Student: The target is the protein GrpE from Streptomyces: MAGTRAPGETVRAELAERTADLQRVKAEYDNYRKRVRRDRLAVREVAVANVLRELLPVLDAVERACAHEPPTPGLREIAETLDARTGALGLVAFGAVGDPFDPARHEALAHEVSATAARPVCTAVLRPGYRVGDQLLRPACVEVTGPR

The starting minibinder is: METVRLRFEKSKNPEEQRINYRGIREKLKLLYEDGLISFEEAVKLQRKFFEAAERLEDLEVEVELR

This is the structural model for those sequences.
Amino acid sequence: MAGTRAPGETVRAELAERTADLQRVKAEYDNYRKRVRRDRLAVREVAVANVLRELLPVLDAVERACAHEPPTPGLREIAETLDARTGALGLVAFGAVGDPFDPARHEALAHEVSATAARPVCTAVLRPGYRVGDQLLRPACVEVTGPR
Amino acid sequence: METVRLRFEKSKNPEEQRINYRGIREKLKLLYEDGLISFEEAVKLQRKFFEAAERLEDLEVEVELR
């Protein structure tokens, strides 16, 4: 059985307990804030990717307009600005002639076998691929030539 | 001989469909880079799974490893 304590000992014991309580609550709050931040970042990344994915047909249309005729100065500025703004959001285009074939990023719509090919490479790019960070928005559509 | 089973499951949720299809493409990349399937096998399998994804159909293929 605990005997009578001096008033100062009781106050110090209570202060220590309240201090531990505050430290525990702070740690729980800090963990909560980290979790909320992580969840918000993940949601933002998905949302950005979804919006950019819906814009890919617009990017394709602009590219077609620029590729078939010399673009007007206005069209060129639109294309450059669109590229800059989507790039600032993390959009990365890929898929070029000469790229090594990558089944994860390239969709080979046609292929040829060549006895002289050292390794499979993209020989035509029918449509560029796009990604945001590690998130693939769409594969590049390519033709590939490789060894048997 | 050793085989691996490649399985694509369709989903009515567009996000899940894209994730499932990406999983197949990543597995094909690993098999190809490790030399376990040839370039032509990788392209053939990719076409099969691309068509299944476009048609919203399940597909399972047993692949013989080199």

Tutor: The structures, and whether binding rises or falls, are computed predictions that no measurement has confirmed.

Student: The first round makes Asn20Ala/Lys27Glu in the binder's first helix, where neither residue steadily touches the target. What happens?

Tutor: Computed binding goes up sharply, and this becomes the reference, the best design so far, on which new mutations are made. Neither new residue has a steady contact, and binder Arg47 loses its hydrogen bond to the backbone of target Leu109, so contacts don't explain the gain. Alanine may stabilize the helix, but neither mutation can be credited alone.

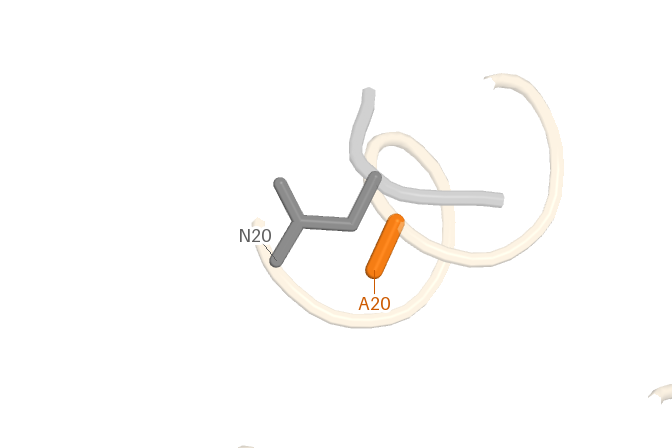
Asn20Ala, with the old side chain gray and the new one orange; target residues, blue in close-ups, are too distant to appear here. The close-ups each come from a single predicted structure, whose polar contacts are dashed; only those that persist from model to model count as bonds in the text.

Student: Glu40, in the second helix, hydrogen-bonds to target His111 and rests against it and Val113. What does Glu40Tyr do?

Tutor: The modelled interaction gets weaker. Tyrosine still touches His111, but the hydrogen bond and the Val113 contact are gone. Those losses may outweigh the packing gained elsewhere.

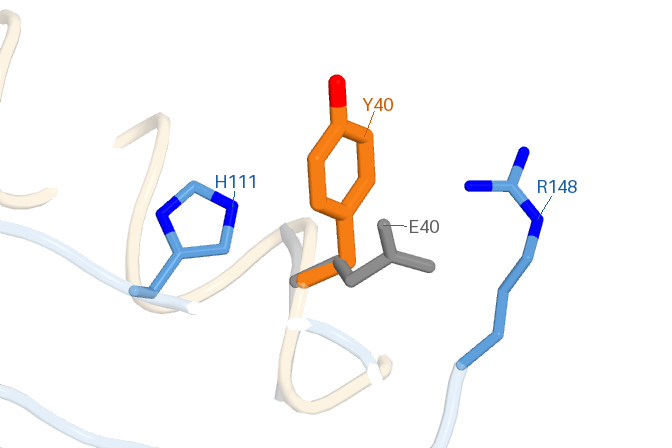
Glu40Tyr near target His111 and Arg148, with the old binder laid onto the new pose.

Student: And Arg25Tyr? This first-helix arginine lies against target Ala104 and hydrogen-bonds to its backbone.

Tutor: Computed binding goes down steeply, and the binder can no longer be placed reliably. Arginine's long, flexible side chain suits donating hydrogen bonds to backbone carbonyls, a geometry that a stiff ring probably cannot copy.

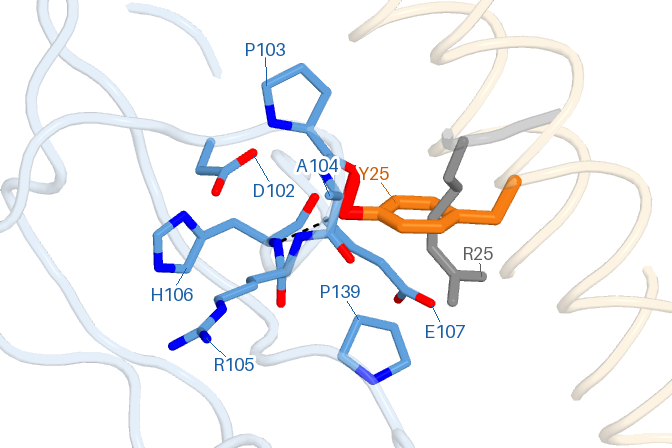
Arg25Tyr beside target residues Asp102 through Glu107 and Pro139.

Student: Next is Arg18Gln/Phe50Tyr. Arg18, in the first helix, touches target Arg53 despite their like charges, and Phe50, in the second, leans on target Glu107.

Tutor: The pair gives a weaker modelled interaction. Tyr50 keeps the Glu107 contact, Gln18 has no steady partner, and binder Arg22 now sits near Arg53. Perhaps packing is lost while the repulsion merely moves, though this round cannot separate the mutations.

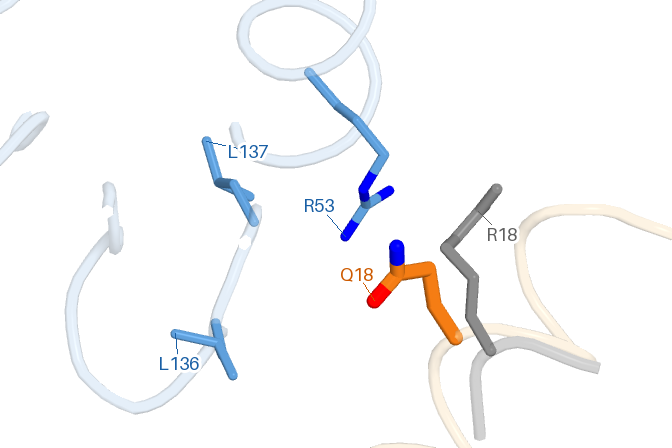
Arg18Gln with target Arg53, Leu136 and Leu137.

Student: What about Arg22Leu/Tyr32Asp in the first helix? Arg22 grazes target Gln135 and Leu136, while Tyr32 sits against target Pro103 and Pro120.

Tutor: Computed binding falls far below the reference, with no dependable bound structure. Aromatic rings pack well against prolines, so putting a short, charged aspartate there is a plausible cause. Arg22Leu may contribute too.

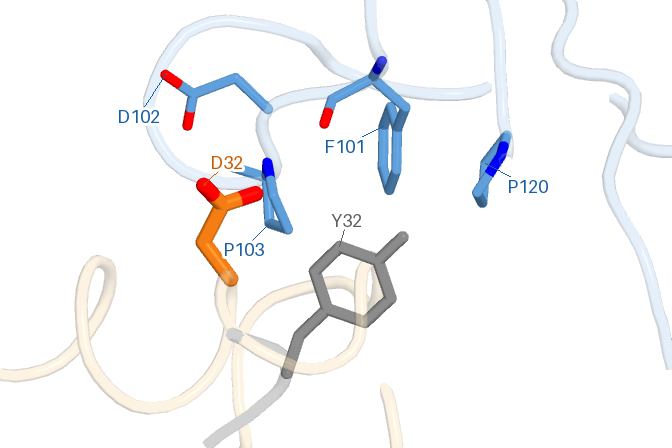
Tyr32Asp laid onto the earlier pose, with target Phe101, Asp102, Pro103 and Pro120.

Student: Phe39Met/Glu40Gln changes neighbours in the second helix. Phe39 nestles among target His111, Val113, Pro120, Val144, Gly146 and Pro147, and Glu40 has its hydrogen bond to His111. How does that fare?

Tutor: The modelled interaction gets much weaker, and the binder's position becomes uncertain. Flexible methionine may fill this largely nonpolar patch less well than a flat ring, but the loss of Glu40's charge could also matter.

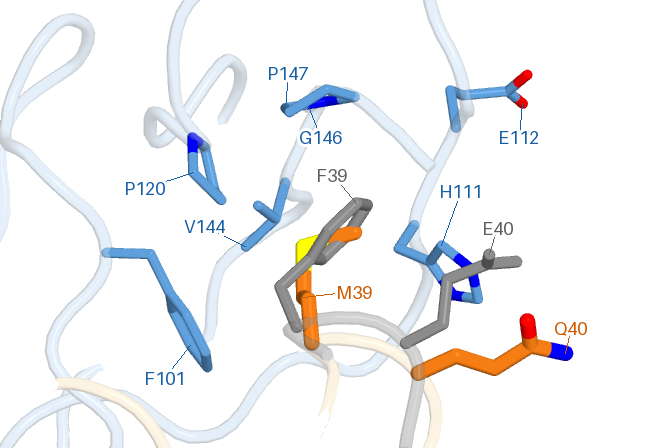
Phe39Met/Glu40Gln among target residues including Phe101, His111, Pro120 and Val144.

Student: Arg22Val comes alone, replacing that light touch on target Gln135 and Leu136. Does it matter?

Tutor: Yes, computed binding goes down. Valine makes no steady contact, and binder Tyr21 loses its hydrogen bond to target Glu107, although binder Arg25 gains bonds to the backbone of target Pro103 and His106. Valine is short and suits helices poorly, which might unsettle its neighbours.

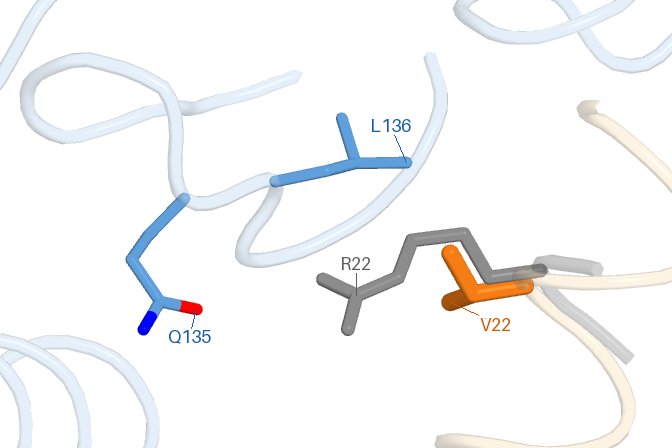
Arg22Val with target Gln135 and Leu136.

Student: How about Arg18Phe/Arg47Trp? Arg18 lies against target Arg53, and Arg47, in the second helix, only brushes target Ala108 and Leu109.

Tutor: There is a large drop in computed binding. The predicted complex is too uncertain to show new contacts. Bulky rings may fit poorly where flexible arginines could bend toward water, and either mutation could be responsible.

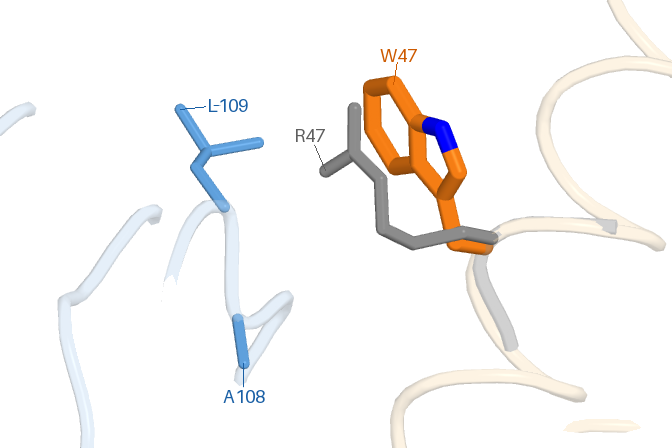
Arg47Trp laid onto the earlier pose, beside target Ala108 and Leu109.

Student: Gln46, in the second helix, hydrogen-bonds to the backbone of target Pro103, His106 and Ala108 and touches Glu107. What follows from Gln46Asp?

Tutor: A much weaker modelled interaction, without a trustworthy placement. Glutamine's amide both donates and accepts hydrogen bonds. Aspartate is shorter, cannot donate, and would bring negative charge near Glu107, so it probably breaks that network.

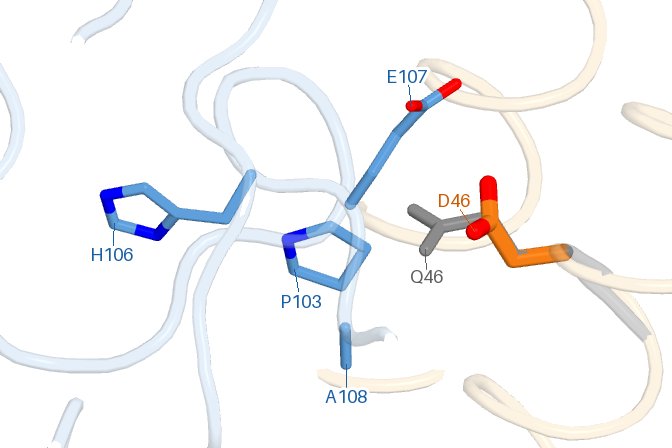
Gln46Asp laid onto the earlier pose, with target Pro103, His106, Glu107 and Ala108.

Student: Phe39Asn/Gln46Arg replaces both the ring beside target Val144 and that backbone-binding glutamine. What is predicted?

Tutor: Computed binding goes down heavily, and no convincing complex emerges. Asparagine is probably too small and polar for the nonpolar patch, and arginine may be too long for the glutamine's site. Their shares of the loss are unknown.

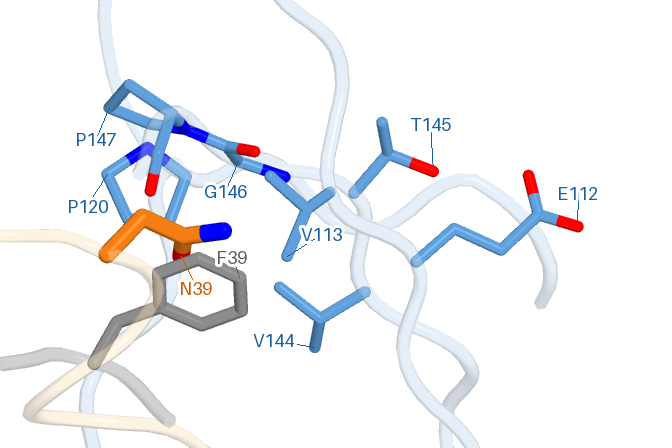
Phe39Asn laid onto the earlier pose, near target Val113, Pro120, Val144 and Pro147.

Student: Leu28, in the first helix, just reaches target Pro103. What does Leu28Phe give?

Tutor: The modelled interaction becomes far weaker, leaving the binding arrangement unresolved. So light a contact doesn't explain that. The larger ring might crowd the interface or disturb the binder's own packing.

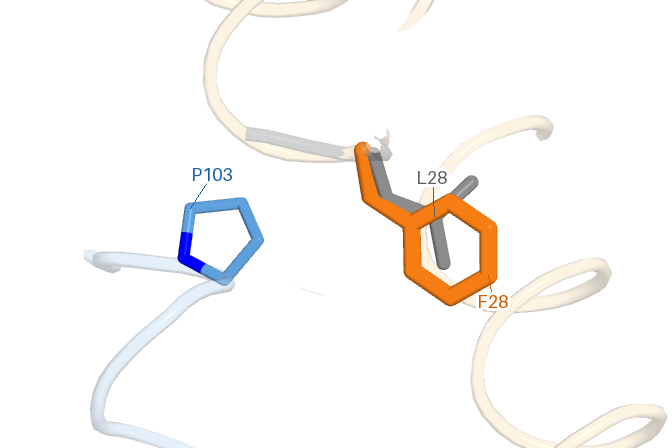
Leu28Phe beside target Pro103.

Student: And Leu28His/Arg47Leu? Both old residues make glancing contacts, Leu28 with target Pro103 and Arg47 with target Ala108 and Leu109.

Tutor: Computed binding drops a long way, and new contacts cannot be read reliably. Position 28 may prefer leucine's shape to either ring, but the mutation at 47 clouds that inference.

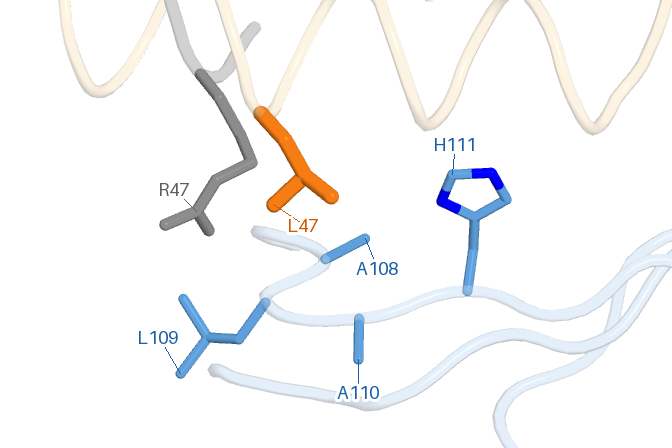
Arg47Leu laid onto the earlier pose, with target Ala108, Leu109, Ala110 and His111.

Student: Tyr21Gly/Glu26Lys is in the first helix. Tyr21 hydrogen-bonds to target Glu107, and Glu26 skims target Ala104. What results?

Tutor: The modelled interaction is much weaker than the reference's. Neither new residue holds a contact, and binder Glu40 and Gln46 lose their packing against target His111 and Glu107, respectively. Glycine removes the hydrogen bond and may loosen the helix, while the charge reversal could add to the loss.

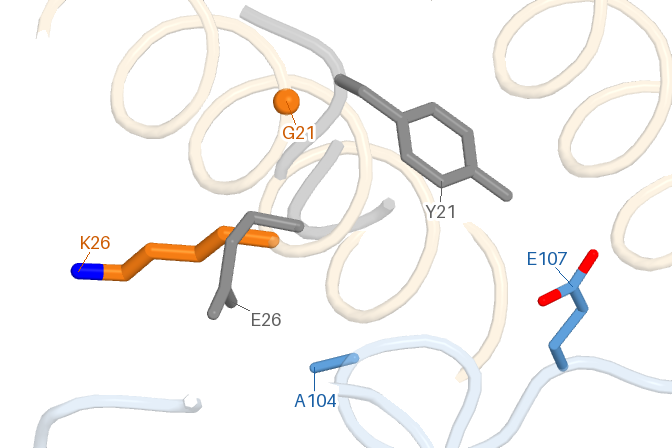
Tyr21Gly/Glu26Lys with target Ala104 and Glu107.

Student: What does Arg47Tyr do alone, given how lightly the arginine meets target Ala108 and Leu109?

Tutor: It sends computed binding down sharply, with the binder's location in doubt. The contacts offer no clear cause. Still, variants carrying tryptophan, leucine or tyrosine here all lose ground, so arginine's charge or flexibility may matter.

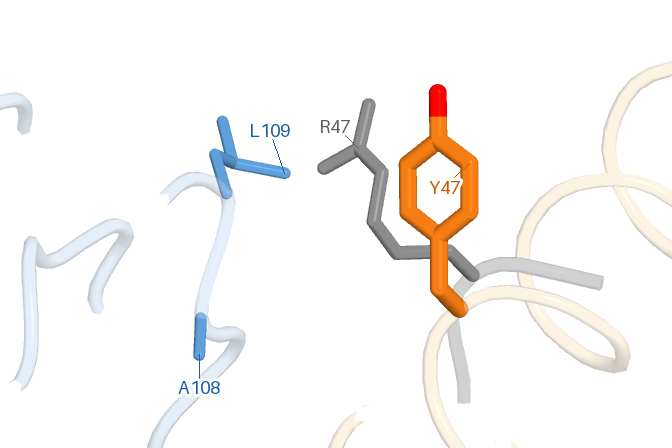
Arg47Tyr beside target Ala108 and Leu109.

Student: Now Phe39Trp. The phenylalanine contacts target His111, Val113, Pro120, Val144, Gly146 and Pro147. How does tryptophan compare?

Tutor: Computed binding goes up, and Phe39Trp joins Asn20Ala/Lys27Glu in the new reference. Tryptophan keeps those partners and adds a hydrogen bond to the backbone of Pro147. Binder Tyr21 gains packing against target Glu107, and binder Val43 against target His111, although binder Glu40 lets go of His111. The indole probably helps by combining a broad aromatic face with an NH donor.

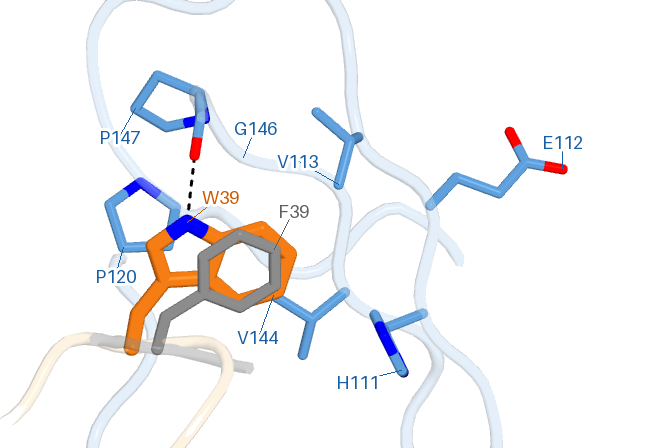
Phe39Trp among target His111, Val113, Pro120, Val144, Gly146 and Pro147.

Student: Lys29, in the first helix, forms a salt bridge with target Asp102 and lies along it, Pro103 and Ala104. What about Lys29Glu?

Tutor: The modelled interaction gets far weaker. Glutamate still touches Pro103 and Ala104 but places a negative charge beside Asp102. Turning attraction into repulsion is the likely reason.

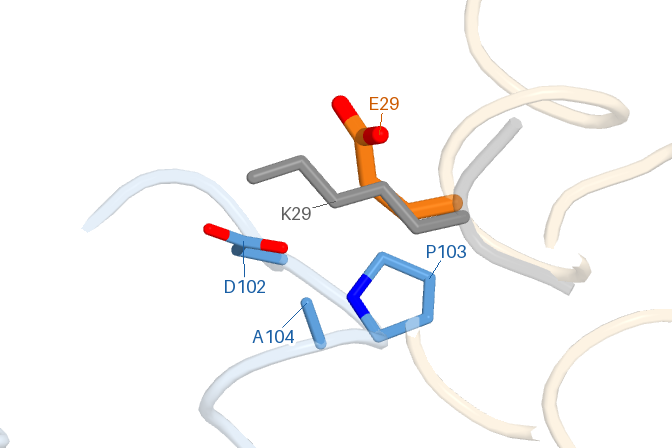
Lys29Glu with target Asp102, Pro103 and Ala104.

Student: Asn13Asp/Phe50Tyr pairs a loop residue that has no steady target contact with the ring on target Glu107. What happens?

Tutor: Computed binding is essentially unchanged, so the reference stays. Asp13 finds no steady partner, and Tyr50 keeps the Glu107 contact. Either ring seems acceptable, which hints that Arg18Gln caused the earlier loss with Phe50Tyr, though the reference differs.

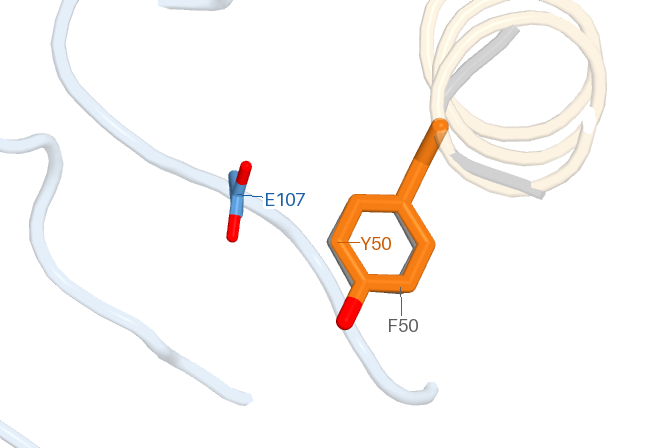
Phe50Tyr beside target Glu107.

Student: And Glu26His, where the first-helix glutamate only grazes target Ala104?

Tutor: The modelled interaction weakens. Histidine makes the same faint contact, so contacts don't explain it. Both this variant and the one carrying Glu26Lys remove a negative charge, which might support the binder's own helix.

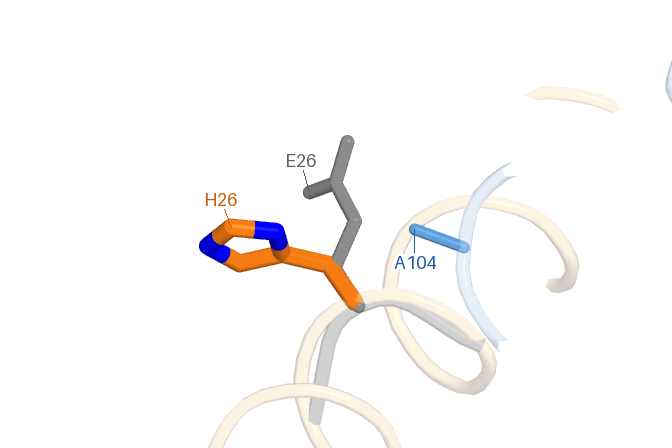
Glu26His beside target Ala104.

Student: Which design is best overall?

Tutor: The one carrying Asn20Ala/Lys27Glu/Phe39Trp, with computed binding far above that of the starting design: METVRLRFEKSKNPEEQRIAYRGIREELKLLYEDGLISWEEAVKLQRKFFEAAERLEDLEVEVELR

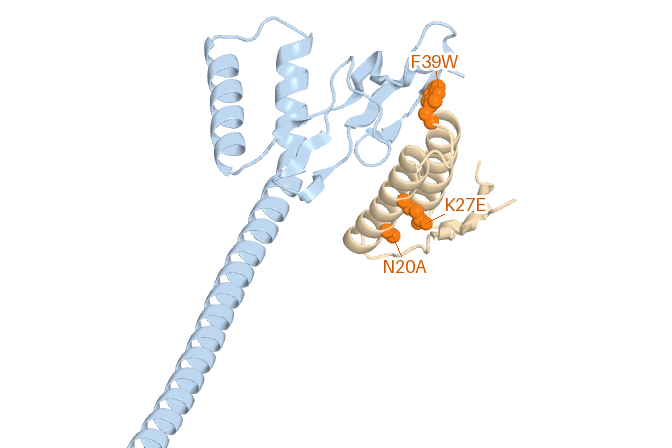
The final complex, with the target pale blue, the binder pale orange, and the side chains changed by Asn20Ala/Lys27Glu/Phe39Trp as orange spheres.

Student: So what does this target want from a binder?

Tutor: The predictions favor a large aromatic at binder position 39, preferably tryptophan, for the target patch around Val113, Pro120, Val144 and Pro147. They also favor polar side chains matched to the target stretch from Asp102 to Ala108: binder Arg25 and Gln46 to hydrogen-bond with its backbone, and Lys29 to pair with Asp102.

Binder Tyr32 against target Pro103 and binder Tyr21 against target Glu107 look useful, as does binder Arg18, though that evidence comes from paired mutations. Position 50 appears to accept phenylalanine or tyrosine, and Ala20 with Glu27 is favored as a pair despite making no steady contact.

The predictions argue against acidic residues at binder positions 29 and 46, tyrosine at 25 or 40, and probably smaller side chains at 39. They also favor keeping binder Arg22, Glu26, Leu28 and Arg47: each touches the target only lightly, yet every replacement tried lowers computed binding.